Lessons from mutating a minibinder against a sigma-70 region 2 protein

The target was an RNA polymerase sigma-70 region 2 domain-containing protein from unclassified Gemmatimonadota. Its site was a largely helical surface that included a loop and mixed aromatic and aliphatic side chains with polar and acidic ones.

Target sequence: MRTSEPCDTAGNPEVPDASLVARIATKRDRQALDLLYRRHGGALYDVALGIVPDPVEARRSVAWVFRQAWRTPALFGSTLVPVSAWLVELTRTDACARARNHRSNGNGQIRQAETSRDGVAQRRRAEP

Starting binder: SELLKKFIKLEDKVIKHAKDFKIYQLKGLIRLVIREMKKYGASEEEIRYFRRAFREKLREERQ

Predicted complex (target, then binder):
Amino acid sequence: MRTSEPCDTAGNPEVPDASLVARIATKRDRQALDLLYRRHGGALYDVALGIVPDPVEARRSVAWVFRQAWRTPALFGSTLVPVSAWLVELTRTDACARARNHRSNGNGQIRQAETSRDGVAQRRRAEP
Amino acid sequence: SELLKKFIKLEDKVIKHAKDFKIYQLKGLIRLVIREMKKYGASEEEIRYFRRAFREKLREERQ
């Protein structure tokens, strides 16, 4: 699998995201998906973490988004909307859902485990 | 308008993948498309038409 090799297309610009998506759609090009991930994954993680402040859930949101790019690349291939914009919006909406679920699961699953360091552990009585 | 037609085709593509996404995710994707429509100069009337079309298509897909 590729590591961190730069795209070598005439010495300046990187291969466009749209070209990577097209390679996924037409050739099931796993290297194109890996490059998209290396290019965008960090920024998407930051977006997710700002919404669901849980590194595990934020990573899961990013993983889910790239699974969608792999499963449905045609959605991402429009010239009207940048590929990065699709990736960000999917990340935001998934992270928002995880943030809601995370609060509920935290209260319902953890009896008293996480005493918050900000002084107030809003743990309702844990009900298994 | 040719621009509206292009965005309606993109909307159709989003709707074709409706089973791959939850409703709030689809609404998020459409909000993104509308944001791009505005950048291309779509009128408020065109945006209202687009939103109405989305709601109707989603309802039909969910039936």

All structures were predicted, and every effect came from comparing modelled interfaces, with nothing measured. The binder had 63 residues, so any residue numbered 64 or above in what follows belongs to the target.

At the start, the binder's first helix lay against target T72, L75, S78, L80 and W86. Its second helix covered V81, W86, L90 and T93, with binder R31 and R35 forming salt bridges to E89. Each mutant was built on, and compared with, the best design so far, called the working design.

The mutation F21Y, in the loop between these helices, was predicted to be beneficial. The phenylalanine had touched target W64, Q68, L75 and L90, and the tyrosine kept all but L75, while binder L29 gained contact with E89. A hydroxyl may suit a ring lying beside polar Q68, though the contacts did not explain the gain. Y21 was carried forward.

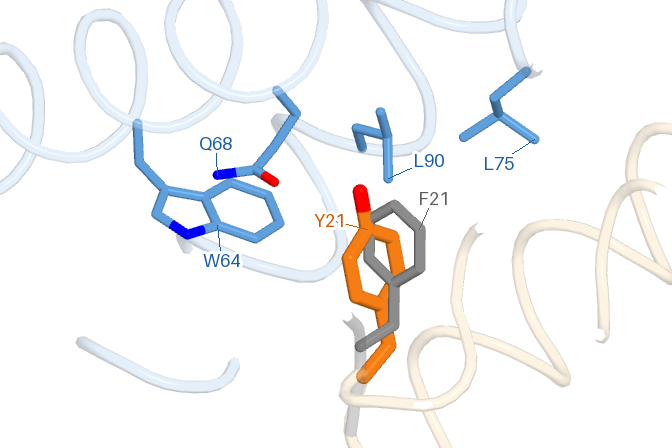
F21Y beside target W64, Q68, L75 and L90, with the old side chain gray, the new one orange and target residues blue. Dashes in these pictures mark polar contacts in a single prediction; only those that persist from model to model count as bonds in the text.

Q25F with V33I, both in the second helix, was predicted to bind much more weakly. F25 lay against target W64, T93 and D94, which the glutamine had only grazed, and I33 touched W86 as the valine had. Binder Y21 lost L90, and L29 lost E89. A nonpolar ring beside an aspartate, or extra bulk against W86, could have been responsible.

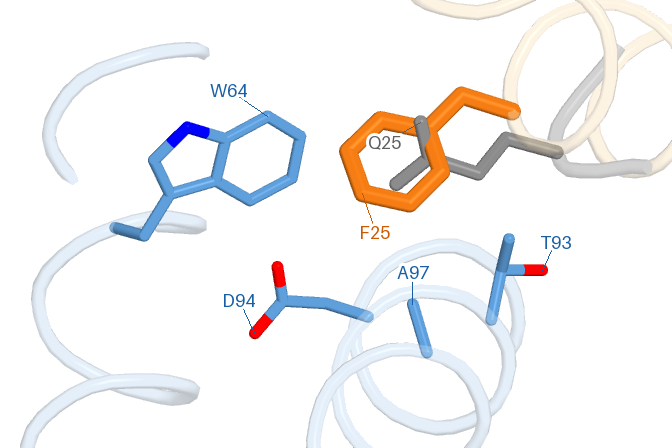
Q25F with target W64, T93, D94 and A97.

The pair Q25E and L32Y was predicted to be strongly deleterious, and the binder could no longer be placed reliably. L32, in the second helix, had nestled among target V81, A85, W86 and E89, where tyrosine may have been too large. Glutamate at 25 might also have been repelled by D94.

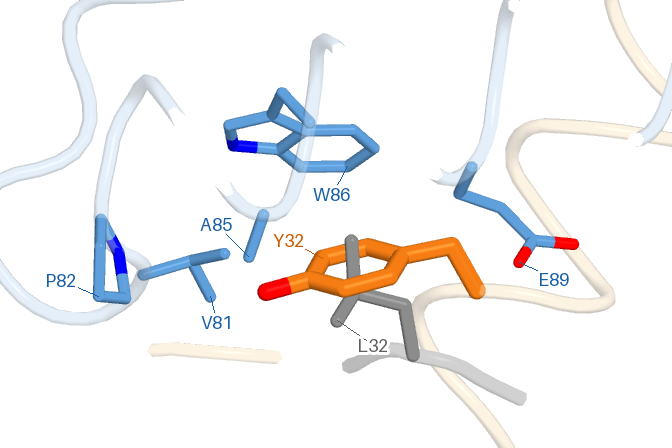
L32Y with target V81, P82, A85, W86 and E89.

Much weaker binding was predicted for F7A with H17F, both in the first helix. Alanine scarcely reached target L80, on which F7 had rested. H17 had touched A74 and L75, whereas F17 met W64, Q68, L75 and L90, much the same surface that binder Y21 used. The binder shifted, and Y21 lost L90, suggesting that the two rings competed, although the lost packing at position 7 could have mattered as much.

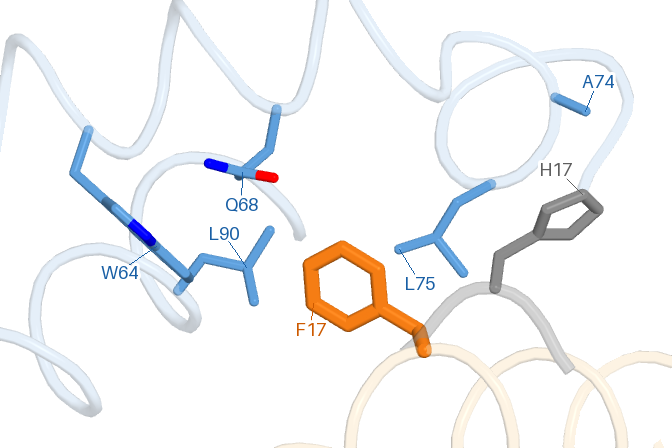
H17F with target W64, Q68, A74, L75 and L90.

D20Y was predicted to be neutral. The loop aspartate had no lasting contact, and the tyrosine reached target R71 and T72. Added contact at this rim apparently earned little, and D20 stayed.

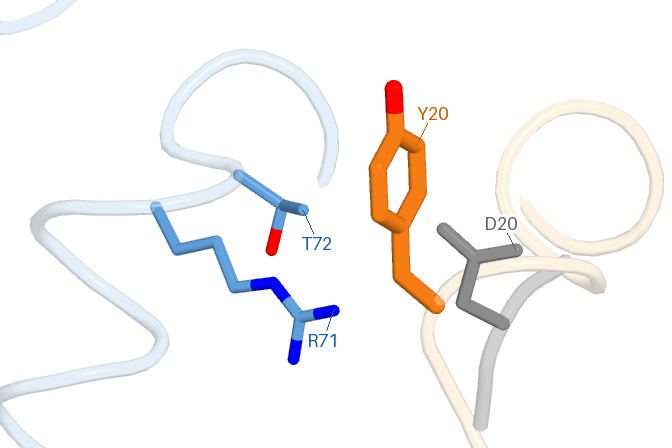
D20Y near target R71 and T72, with the old binder laid onto the new pose.

Combining L29Y and E36I in the second helix was predicted to be highly deleterious, leaving no dependable model of the complex. L29 had sat against target W86, E89 and L90, and E36 against V81. Crowding by a large polar ring at the center of the site was a plausible cause, but the mutations were not tested separately.

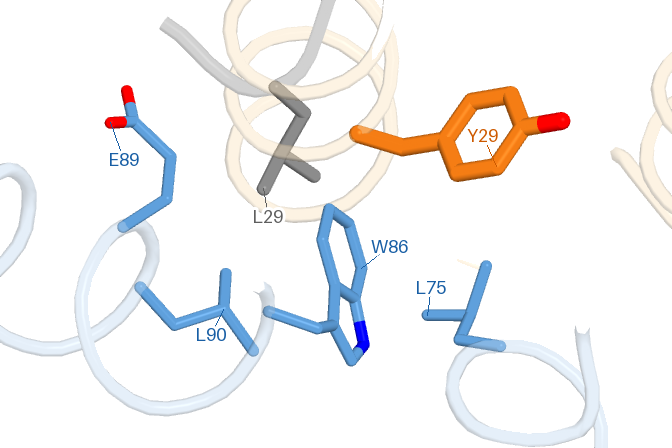
L29Y with target L75, W86, E89 and L90.

F7L alone was predicted to weaken binding greatly. The phenylalanine had covered target L80, and with leucine the binder's placement became uncertain. Hydrophobicity alone was evidently insufficient, perhaps because the ring's reach was needed or because it supported the binder's own fold.

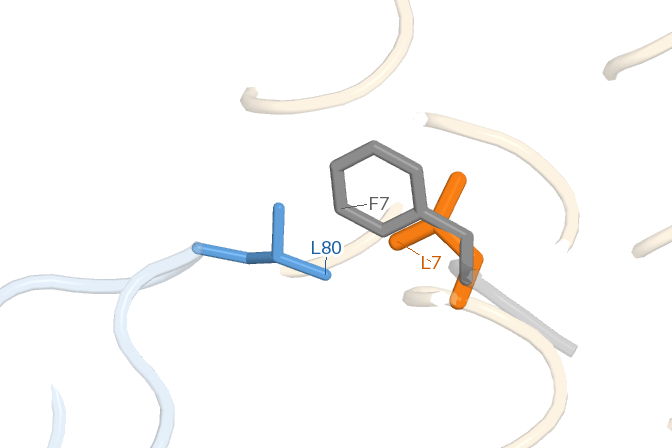
F7L near target L80, with the mutant laid onto the earlier pose.

The mutant carrying L10K and E36Y was predicted to bind far more weakly and had no reliable binding mode. L10, in the first helix, had fitted against target S78, L80 and W86, while E36 had touched V81. Burying a lysine's charge in that mostly nonpolar spot would probably be costly, though this pair alone could not assign the blame.

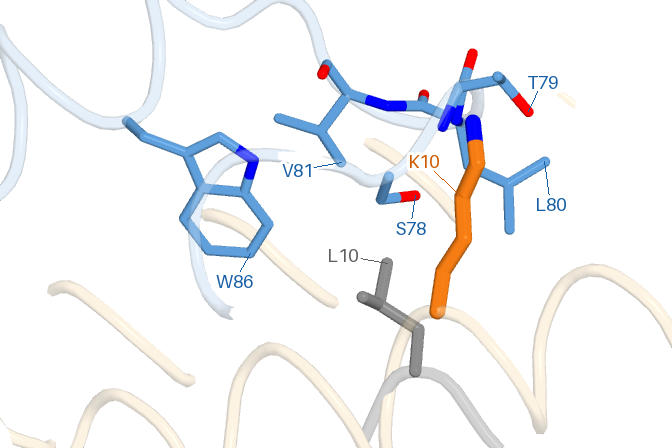
L10K with target S78, L80, V81 and W86, the mutant laid onto the earlier pose.

For L29Y with V33W, the prediction was again strongly deleterious, with no trustworthy complex. Both original side chains, a helical turn apart, had pressed on target W86. Two large rings probably could not fit where compact aliphatic groups had met the tryptophan.

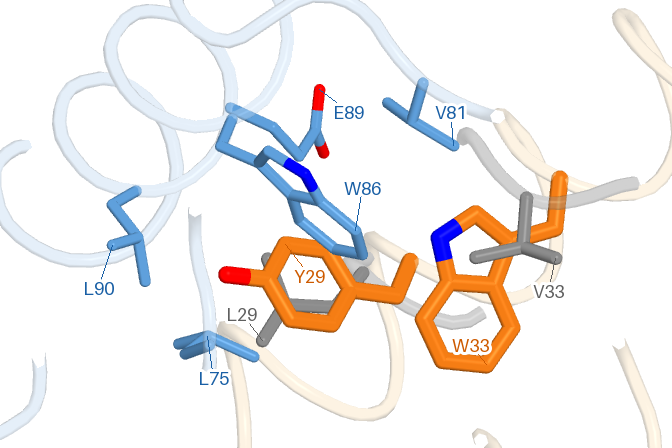
L29Y and V33W with target L75, W86, E89 and L90, the mutant laid onto the earlier pose.

H17N with E36Y was predicted to bind more tightly. The asparagine touched target T72 and L75, where histidine had touched A74 and L75. Y36 extended the glutamate's contact with V81 to P82 and A85, a nonpolar patch that should suit a ring better than a carboxylate. Binder Y40 also gained a hydrogen bond to the L80 backbone. Neither mutation could be credited alone, and both entered the working design. Since E36Y was tolerated here, L10K became the likelier cause of the earlier loss.

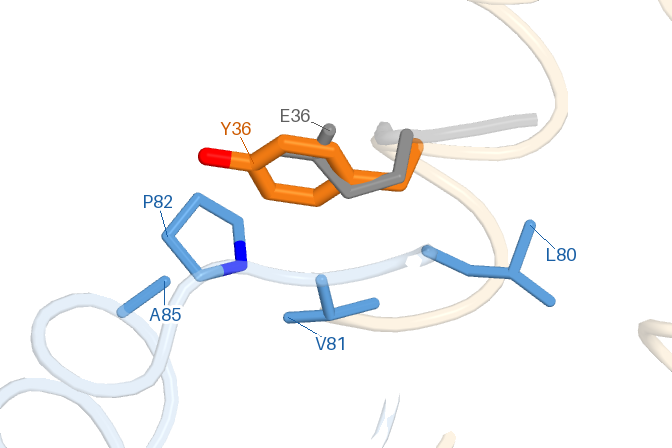
E36Y with target L80, V81, P82 and A85.

L10F was predicted to be severely deleterious. Phenylalanine retained the leucine's contacts with target S78 and W86 but lost L80. This recess seemed to select for shape as well as nonpolar character.

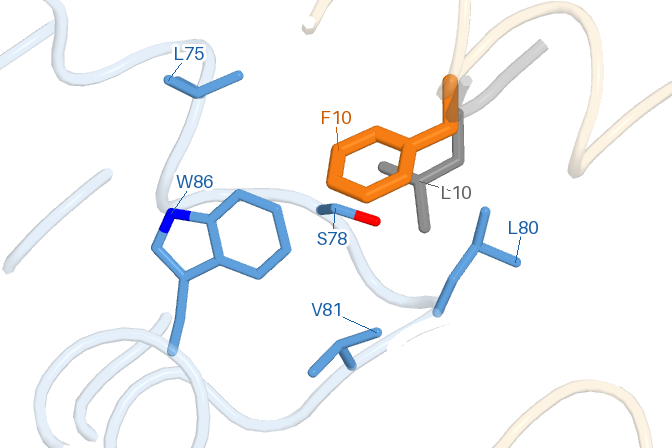
L10F with target L75, S78, L80, V81 and W86.

The loop mutation K22P had a neutral predicted effect. Neither residue made steady contact with the target. Binder Q25 gained contact with W64 and a hydrogen bond to the L90 backbone, while L29 lost E89. These changes brought no net gain, and K22 was retained.

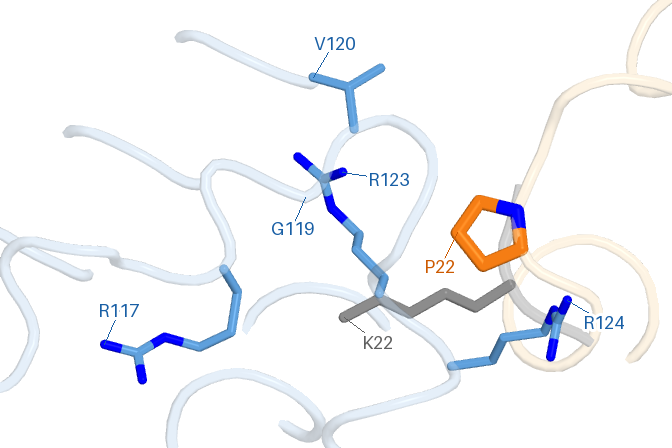
K22P with target R117, G119, V120, R123 and R124.

Weaker binding was predicted for Y40L, in the second helix. The tyrosine had both leaned on target L80 and hydrogen-bonded to its backbone. Leucine, shorter and without a hydroxyl, hardly reached it. New contacts from binder K13 to L75 and Y21 to T72 apparently did not compensate.

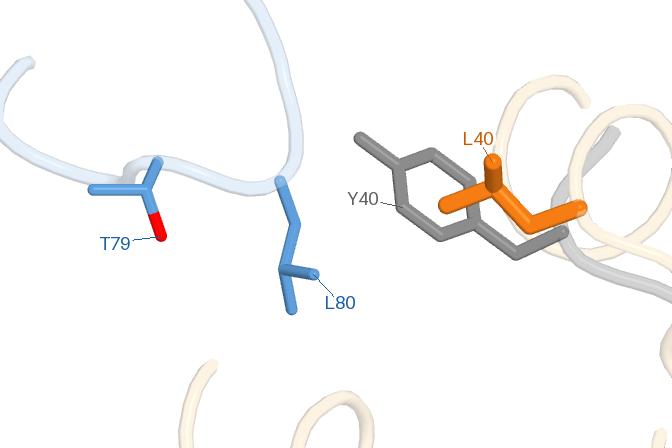
Y40L with target T79 and L80.

N17T together with L32N was predicted to bind much more weakly, and no convincing complex emerged. N17 had touched target T72 and L75. The likelier trouble was the small polar amide at 32, replacing a leucine that had covered V81, A85 and W86, though the threonine could have contributed.

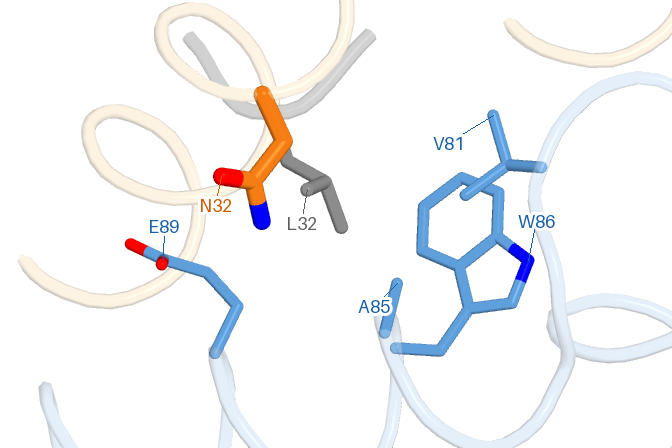
L32N with target V81, A85, W86 and E89, the mutant laid onto the earlier pose.

Q25Y with G28A, both in the second helix, was predicted to be beneficial. In the working design Q25 had touched only target T93, whereas Y25 lay against W64, T93 and D94 and hydrogen-bonded to D94. A28 rested on T93, which glycine had only brushed, and alanine generally steadies a helix. Binder K13 and N17 gained contact with A74, although contacts with L90, A97 and E89 were lost elsewhere. The hydroxyl might explain the contrast with Q25F, but the accompanying mutations also differed. Both changes were kept.

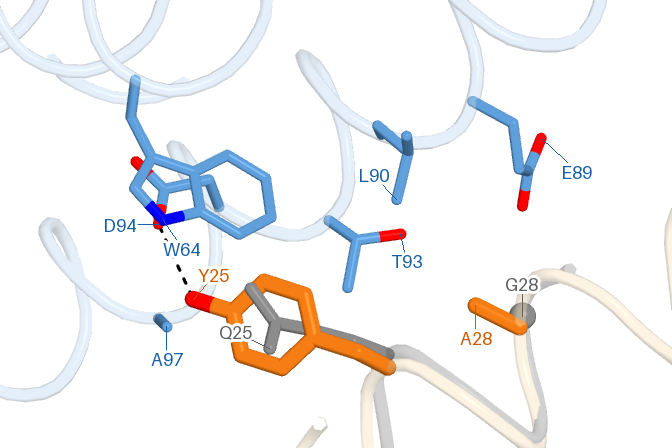
Q25Y and G28A with target W64, E89, L90, T93, D94 and A97.

Y36F was predicted to be neutral. Phenylalanine covered target V81, P82 and A85 just as tyrosine had, implying that the hydroxyl was dispensable here. The working design kept Y36.

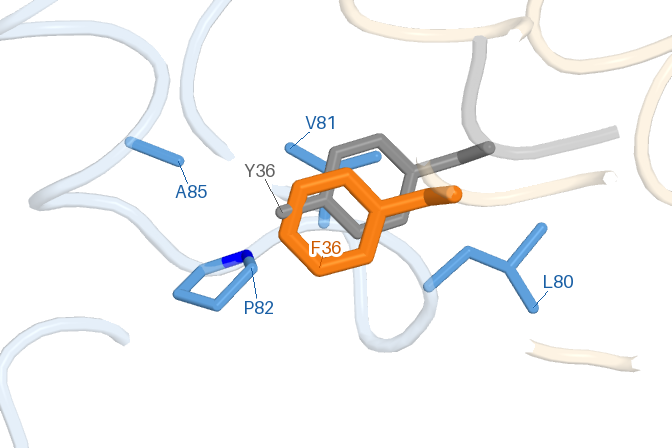
Y36F with target L80, V81, P82 and A85.

Y24M with Y25S was predicted to be strongly deleterious. Both tyrosines had touched target T93, which their replacements only skimmed, and serine gave up W64 and the hydrogen bond to D94. The binder shifted, losing contacts with A74 and a hydrogen bond from its Y21 to Q68. The rings probably anchored this end of the second helix.

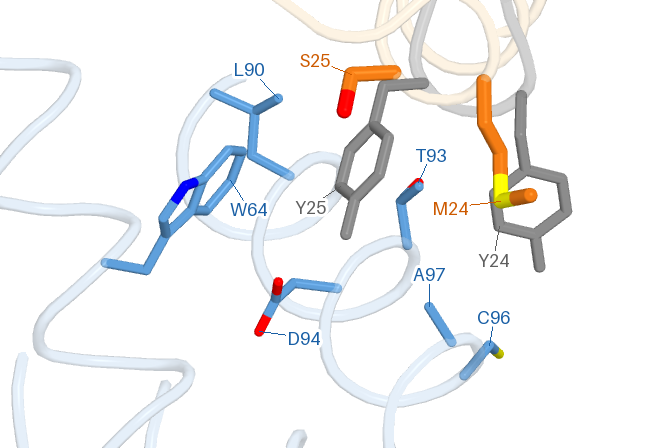
Y24M and Y25S with target W64, L90, T93, D94 and A97.

Far weaker binding was predicted for V14A with Y36R, and the binder's position became unreliable. V14, in the first helix, had touched target L75 and W86, where alanine would probably leave a gap. Arginine would bring charge to the nonpolar patch that Y36 had covered. Either could have done the damage.

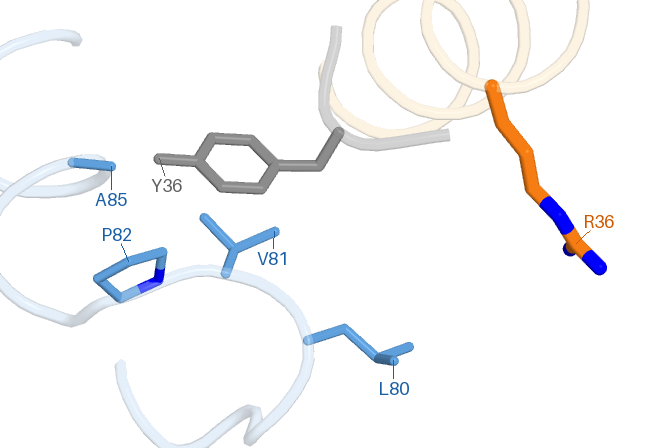
Y36R with target L80, V81, P82 and A85, the mutant laid onto the earlier pose.

F7E with A28K was predicted to be highly deleterious, again without a dependable complex. Charged residues replaced the ring on target L80 and the methyl group on T93. The result agreed with the earlier losses on replacing F7, so the lysine's own effect remained unknown.

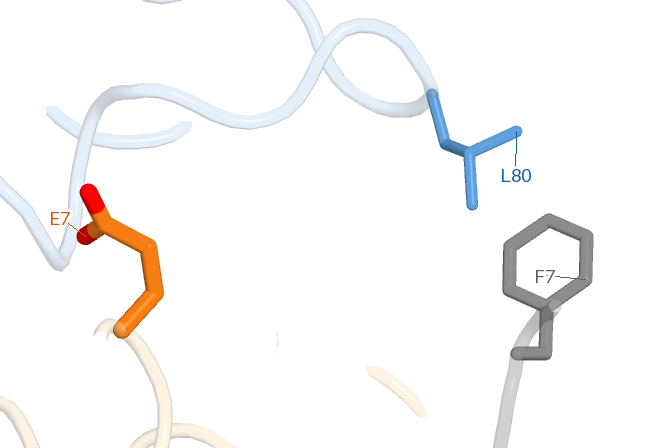
F7E near target L80, with the mutant laid onto the earlier pose.

The best design overall carried H17N, F21Y, Q25Y, G28A and E36Y. It had a confidently modelled interface and was predicted to bind much more tightly than the starting binder.

Final binder: SELLKKFIKLEDKVIKNAKDYKIYYLKALIRLVIRYMKKYGASEEEIRYFRRAFREKLREERQ

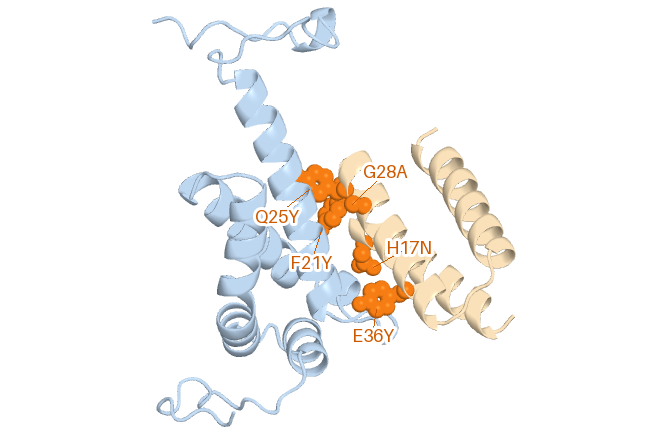
The final complex, with the target pale blue, the binder pale orange and side chains differing from the start as orange spheres.

The predictions favored a compact aliphatic core around target W86, supplied by binder L10, V14, L29, L32 and V33. Around it they favored aromatic rings: F7 on L80, tyrosine or phenylalanine at 36 over V81, P82 and A85, and Y24 on T93. Tyrosine suited places where a polar partner was available, with Y21 bonding to Q68, Y25 to D94 and Y40 to the L80 backbone. The best model also had a small polar residue at 17, alanine at 28 and a salt bridge from R35 to target E89.

The predictions disfavored replacing F7, shortening Y40 and putting a ring at 10. Paired mutations suggested, less firmly, avoiding bulkier, smaller or polar residues in the core, charge on the nonpolar patches, and loss of the rings at 24 and 25. The changes tried at loop positions 20 and 22 offered no predicted advantage.